Engineer: What are we working on, and how does the starting design sit?

Analyst: The target is the large ribosomal subunit protein bL21 from an Elusimicrobiota bacterium, and the binder is an 80-residue minibinder. Every structure and every binding effect we discuss is computed; none is measured.

Target sequence: MPKAIISFGSYQYEVSPDGTIDVPRLKHESGEEFDHDKVLWVSVGGDAPAVIGKPYVSGAKVRFRVLEHHRGEKIRVFKKRSKKAWKKTKGFRADLTKLQVQEITAG

Starting design: MMEYVKRLIRRIKELIDEQNEAVKQGDNSRAIELGREIISIAKEVKRILEEMGEYGEDYEYALEIIQYMKNVVRILKEQQ

The binder uses two of its helices. Helix 1 lies along a target loop, from Pro49 to Lys54. There, binder Asp17 forms a salt bridge with target Lys54, and the side chain of binder Asn20 hydrogen-bonds to the backbone of target Ile52. Helix 3 covers target strand residues, including Gln12, Leu40 and Trp41, and reaches the loop at Pro55. On that helix, binder Glu64 hydrogen-bonds to target Ser7, and binder Arg74 forms a salt bridge with target Glu14. This design is the first incumbent.

Engineer: Start on helix 1, with valine 23 to tryptophan. Does a big aromatic help there?

Analyst: The swap is strongly disfavored by the calculation, so the incumbent stays. Val23 is a small side chain resting on target Ala50. With Trp23 the model finds no dependable placement for the binder, so there are no new contacts to compare. A likely reason is bulk: tryptophan is far larger than valine, and this spot may not have room for it.

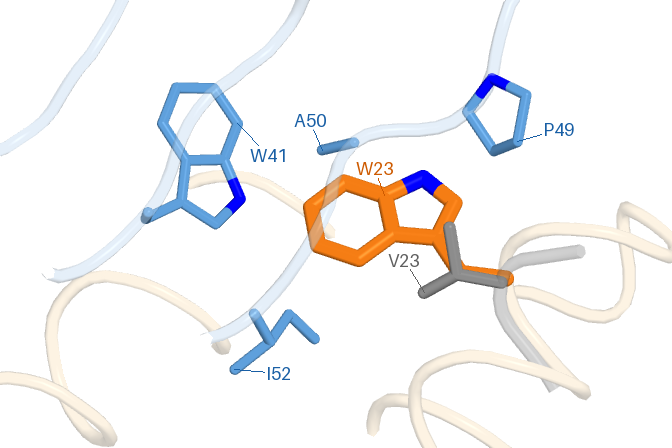
Close-up of valine 23 to tryptophan, with the old side chain in gray, the new one in orange and target residues Trp41, Pro49, Ala50 and Ile52 in blue. Only one of the repeated predictions is pictured each time, with dashes for its possible hydrogen bonds; a bond that most other predictions lack is treated as absent in the text.

Engineer: Next is glutamine 19 to phenylalanine, also on helix 1.

Analyst: Predicted affinity is much lower, and the swap is dropped. Gln19 lies against target Ile52. A greasy ring might seem a natural partner for isoleucine, yet the variant has no trustworthy modelled pose. Perhaps the rigid ring is too bulky here, where the flexible glutamine fits.

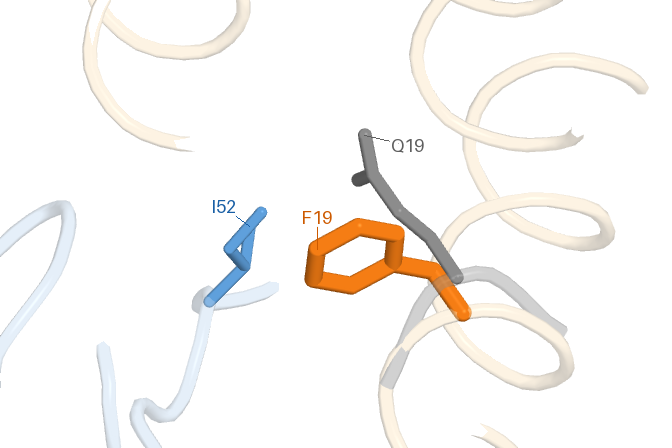
Close-up of glutamine 19 to phenylalanine, with target residue Ile52 drawn.

Engineer: Now two swaps together: glutamine 19 to asparagine on helix 1, and tyrosine 68 to glutamine on helix 3.

Analyst: The pair is expected to enhance affinity by a large margin, and both swaps carry forward in a new incumbent. Asn19 still touches target Ile52. Tyr68 lies on target Leu40, and its side chain hydrogen-bonds to the backbone of target Gly53. Gln68 keeps both contacts and adds side-chain hydrogen bonds to the backbone of target Leu40 and Pro55. The hydrogen bond from residue 68's own backbone to target Gln12 is there before and after.

Nearby, binder Glu64 gains a hydrogen bond to target Gln12, Asn71 reaches target Ile5, and Val72 reaches target Ile52. The amide of glutamine plausibly suits this exposed backbone, but this variant alone can't divide the credit between its two swaps.

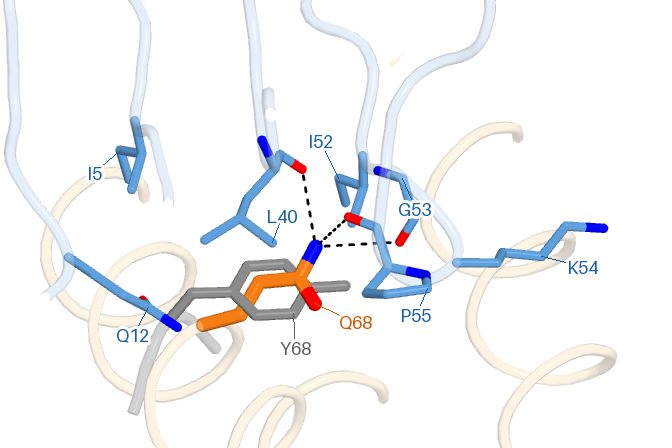
Close-up of tyrosine 68 to glutamine, with target residues Ile5, Gln12, Leu40, Ile52, Gly53, Lys54 and Pro55 drawn.

Engineer: With that as the incumbent, what about glutamate 64 to tyrosine?

Analyst: It is predicted to weaken binding severely, so Glu64 stays. In the incumbent, the Glu64 side chain hydrogen-bonds to target Ser7 and Gln12 and lies on target Leu40, while its backbone also bonds to Gln12. The tyrosine variant yields no reliable pose. Tyrosine is bulkier and lacks the carboxylate, which may be what this polar spot needs.

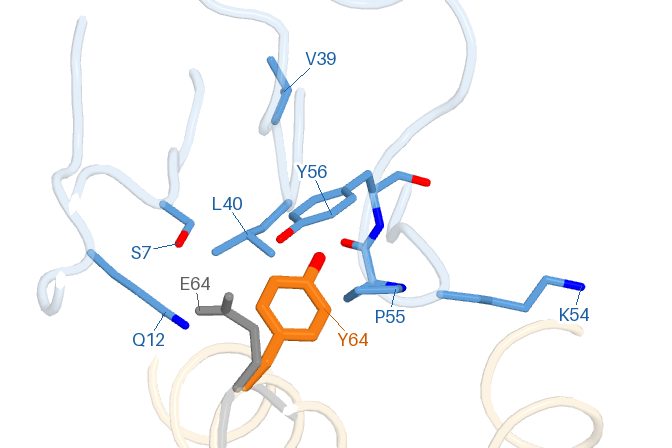
Close-up of glutamate 64 to tyrosine, the variant laid onto the earlier design's pose, with target residues Ser7, Gln12, Val39, Leu40, Lys54, Pro55 and Tyr56 drawn.

Engineer: And glutamine 67 to arginine, one turn along?

Analyst: Predicted affinity is lower, and the incumbent holds. Gln67 rests against target Gln12, and so does Arg67. The listed contacts don't explain the drop.

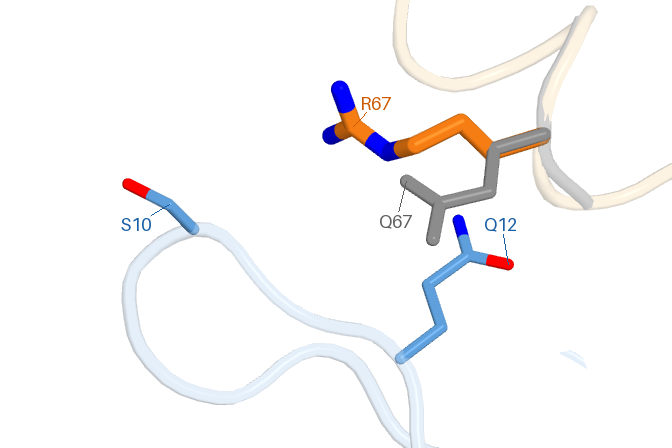
Close-up of glutamine 67 to arginine, with target residues Ser10 and Gln12 drawn.

Engineer: Then a pair: isoleucine 16 to valine, and glutamine 68 to histidine.

Analyst: The calculation calls this one neutral, so neither swap is adopted. Val16 keeps the contacts of Ile16 with target Ile52 and Lys54. His68 keeps its side-chain hydrogen bonds to the backbone of target Leu40 and Gly53 but loses the one to Pro55. Binder Val72 also loses target Trp41, while binder Tyr61 gains a hydrogen bond to the backbone of target Lys54. These gains and losses may roughly cancel.

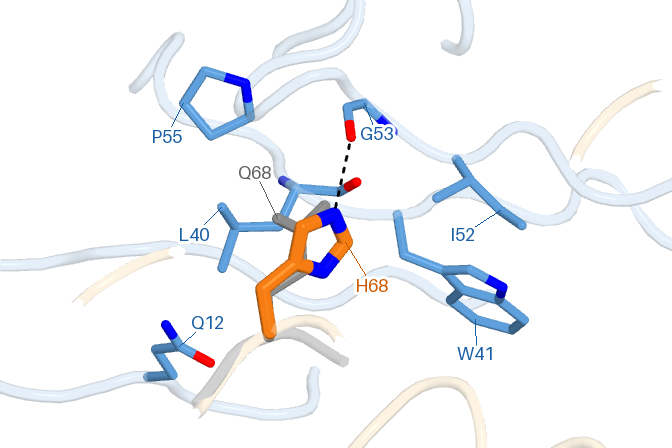
Close-up of glutamine 68 to histidine, with target residues Gln12, Leu40, Trp41, Ile52, Gly53 and Pro55 drawn.

Engineer: Position 19 is asparagine in the incumbent. What does asparagine 19 to glutamine do?

Analyst: It is predicted to strengthen binding, and it becomes part of the new incumbent. Both side chains lie on target Ile52, so the contact list looks the same. Glutamine is one carbon longer, which may let it cover the isoleucine better. This restores the starting residue, so the incumbent now differs from the starting design only by Gln68.

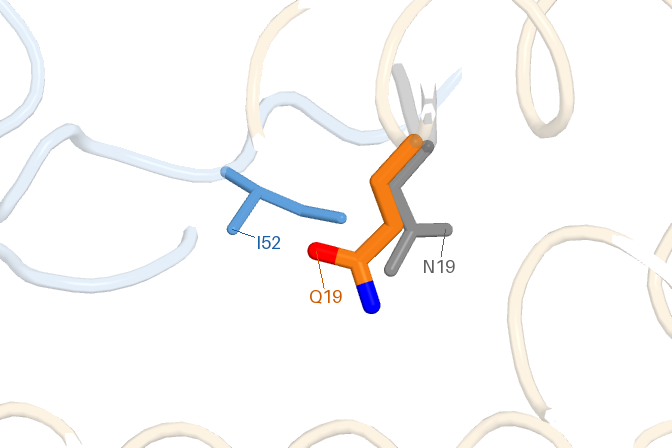
Close-up of asparagine 19 to glutamine, with target residue Ile52 drawn.

Engineer: Another pair: lysine 13 to leucine on helix 1, and methionine 69 to glutamate on helix 3.

Analyst: Together they are predicted to be highly deleterious, and both are rejected. Leu13 still lies on target Lys54, as Lys13 does, and residue 69 only grazes target Ile52 either way. The losses are elsewhere: Glu64 gives up a hydrogen bond to target Tyr56, and Gln68 gives up the one to the backbone of Pro55. That fits a weaker interface, but it doesn't show which swap is to blame or fully account for so large a drop.

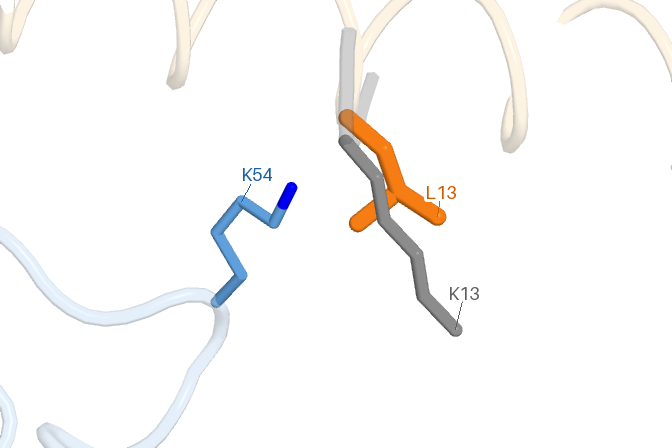
Close-up of lysine 13 to leucine, with target residue Lys54 drawn.

Engineer: What about asparagine 20 to glycine with arginine 74 to phenylalanine?

Analyst: This pair is expected to reduce affinity greatly; the incumbent is unchanged. Asn20 holds the backbone of target Ile52 through its side chain, and Gly20, having no side chain, loses that hydrogen bond. Arg74 pairs with target Glu14, whereas uncharged Phe74 finds no lasting partner. Binder Val72 also loses target Ile52. Either lost polar contact could contribute, and the variant can't separate them.

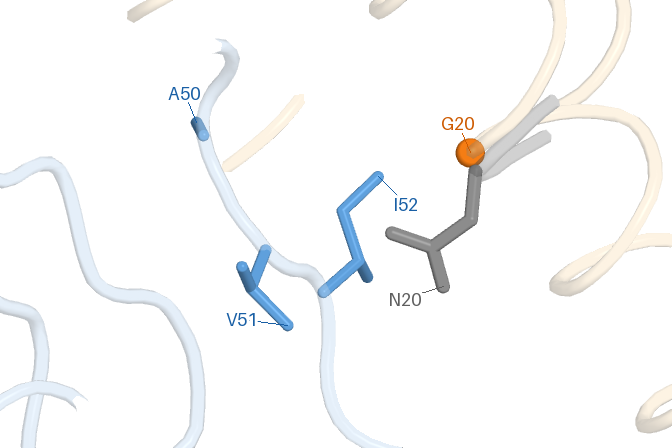
Close-up of asparagine 20 to glycine, with target residues Ala50, Val51 and Ile52 drawn.

Engineer: Isoleucine 75 to threonine, near the end of helix 3?

Analyst: Disfavored by the calculation, and not kept. Ile75 touches target Ile5 and Trp41; Thr75 keeps only the tryptophan. Threonine is smaller and more polar, so it probably makes a poorer partner for this greasy patch.

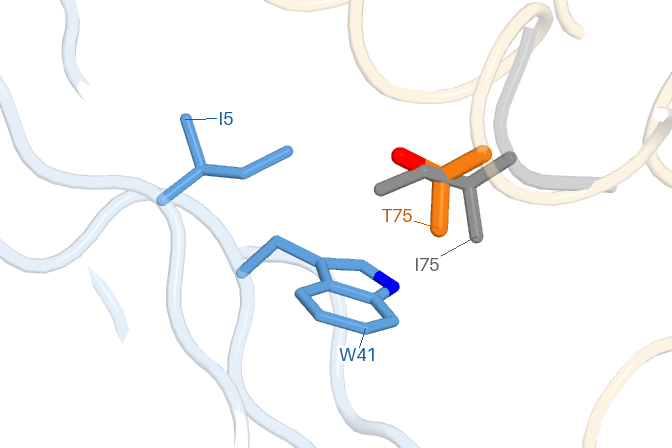
Close-up of isoleucine 75 to threonine, with target residues Ile5 and Trp41 drawn.

Engineer: Back to position 64, this time glutamate to phenylalanine.

Analyst: Predicted affinity is lower again, and Glu64 remains. Phe64 stays on target Leu40 and adds contact with Ser7, Pro55 and Tyr56. In exchange, it loses the side-chain hydrogen bonds to target Ser7, Gln12 and Tyr56, along with the backbone one to Gln12. The extra greasy contact apparently doesn't repay the lost polar ones.

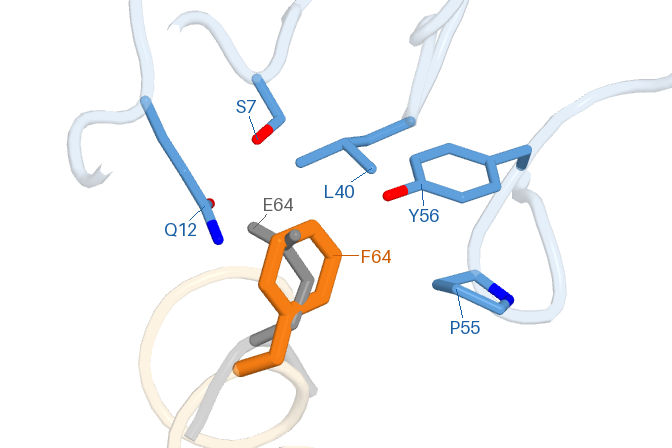
Close-up of glutamate 64 to phenylalanine, with target residues Ser7, Gln12, Leu40, Pro55 and Tyr56 drawn.

Engineer: Now tyrosine 61 to glutamate, paired with asparagine 71 to valine.

Analyst: No real change is predicted, so the incumbent stands. Glu61 still touches target Pro55, and Val71 still touches target Ile5 but can't keep Asn71's hydrogen bond to target Gln12. Glu64 and Gln68 also lose hydrogen bonds to Gln12, while both gain contact with Pro55, and Glu64 with Tyr56. The new packing may offset the lost hydrogen bonds.

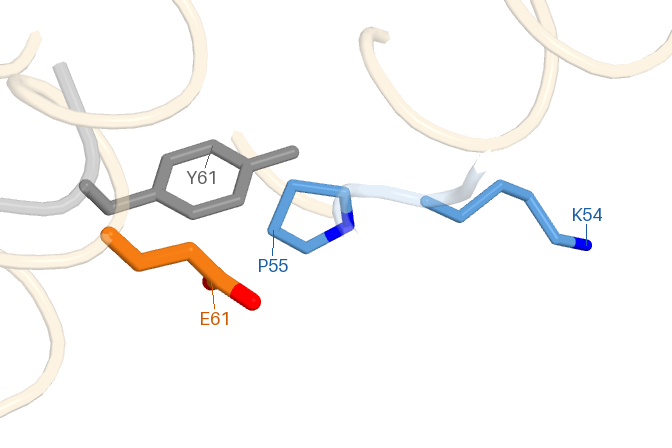
Close-up of tyrosine 61 to glutamate, with target residues Lys54 and Pro55 drawn.

Engineer: Lysine 24 to glutamate, together with glutamine 68 to asparagine?

Analyst: The pair is predicted to be deleterious, and neither swap is kept. Glu24 touches target Pro49 just as Lys24 does. Asn68 keeps its backbone bond to target Gln12 and its contact with Leu40, but loses all three side-chain hydrogen bonds to the target backbone. Asparagine's shorter side chain may not reach them, though the charge reversal at 24 could matter too.

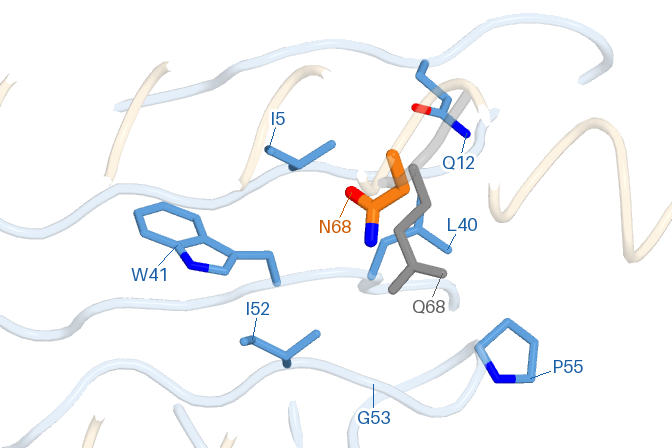
Close-up of glutamine 68 to asparagine, with target residues Ile5, Gln12, Leu40, Trp41, Ile52, Gly53 and Pro55 drawn.

Engineer: Aspartate 17 to proline, on helix 1?

Analyst: It is predicted to weaken binding, and Asp17 stays. Pro17 still touches target Lys54, but the salt bridge is gone, as expected when a negative charge is removed. Binder Lys13, Ile16 and Tyr61 each lose a contact with the loop as well.

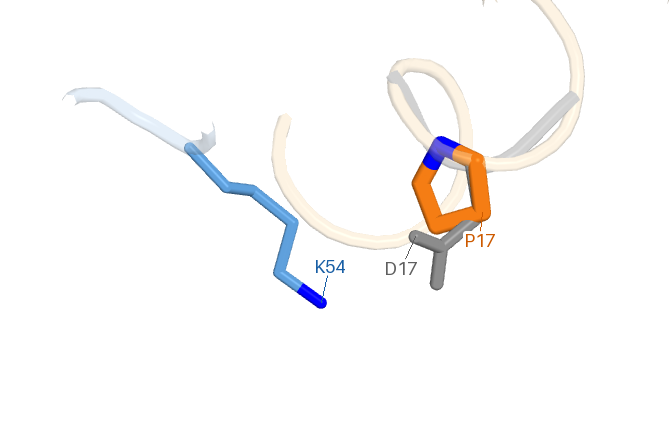
Close-up of aspartate 17 to proline, with target residue Lys54 drawn.

Engineer: Glutamate 64 to aspartate keeps the charge. Pair it with arginine 74 to leucine.

Analyst: Predicted affinity is far lower, and both swaps are discarded. Asp64 keeps the backbone bond to target Gln12 and gains a salt bridge with target Lys79. It loses the side-chain hydrogen bonds to Ser7, Gln12 and Tyr56, and the contact with Leu40, perhaps because it is shorter. Leu74 can't pair with target Glu14. The two effects remain entangled.

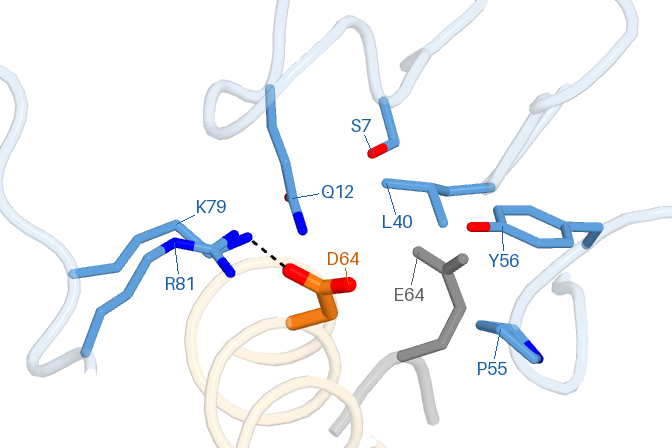
Close-up of glutamate 64 to aspartate, with target residues Ser7, Gln12, Leu40, Pro55, Tyr56, Lys79 and Arg81 drawn.

Engineer: And asparagine 20 to threonine with glutamine 68 to arginine?

Analyst: The calculation disfavors this pair heavily, and the incumbent survives. No stable arrangement emerges for either new side chain, so there is nothing to compare contact by contact. The swaps put at risk Asn20's hydrogen bond to the backbone of target Ile52 and Gln68's three to the backbone of Leu40, Gly53 and Pro55. Which loss matters more is unresolved.

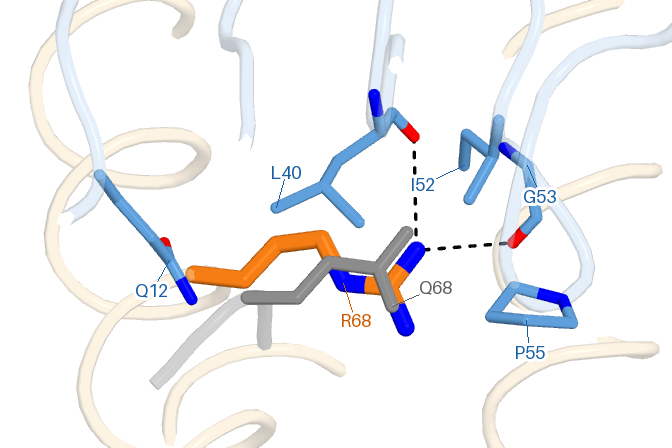
Close-up of glutamine 68 to arginine, with target residues Gln12, Leu40, Ile52, Gly53 and Pro55 drawn.

Engineer: So which design ends up best?

Analyst: The incumbent set by the return to Gln19.

Final design: MMEYVKRLIRRIKELIDEQNEAVKQGDNSRAIELGREIISIAKEVKRILEEMGEYGEDYEYALEIIQQMKNVVRILKEQQ

It is predicted to bind far more strongly than the starting design, and the only difference between them is tyrosine 68 to glutamine. That comparison isolates the swap and gives it the credit.

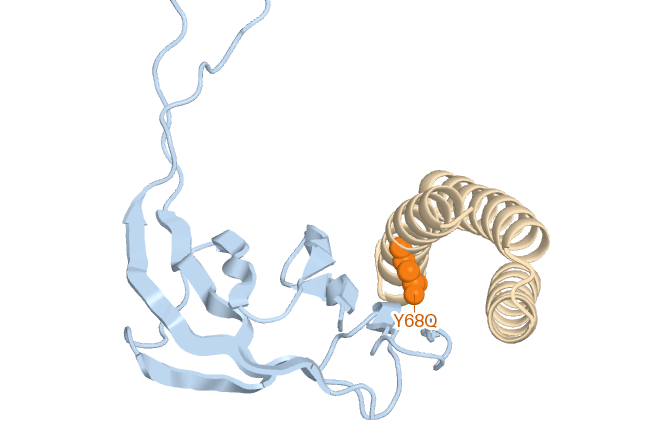
The whole final complex, with the target in pale blue, the binder in pale orange and the side chains that differ from the start as orange spheres.

Engineer: What does this target want from a binder?

Analyst: The predictions favor a polar side chain of the right length at position 68, able to hydrogen-bond to the backbone of target Leu40, Gly53 and Pro55. Glutamine does this best. Histidine looks tolerable, while asparagine and arginine fare worse, though all three are tested only in pairs.

Position 64 favors glutamate, for target Ser7, Gln12 and Tyr56. Both aromatics lose there on their own, and aspartate fails alongside a second swap.

On helix 1, the predictions favor glutamine at 19 over asparagine or phenylalanine, compact valine at 23 over tryptophan, and aspartate at 17 to pair with target Lys54. At the far end of helix 3, isoleucine 75 suits target Ile5 and Trp41 better than threonine does. Gln67 is preferred to arginine, for reasons the contacts don't show.

Asn20 and Arg74 look worth keeping for their polar contacts with target Ile52 and Glu14, but they change only in paired variants, so that advice is less certain. Positions 16, 61 and 71 seem more forgiving, again judging from pairs. Above all, avoid forcing bulky aromatics into 19, 23 or 64, and avoid trading well-placed hydrogen bonds for greasy contact.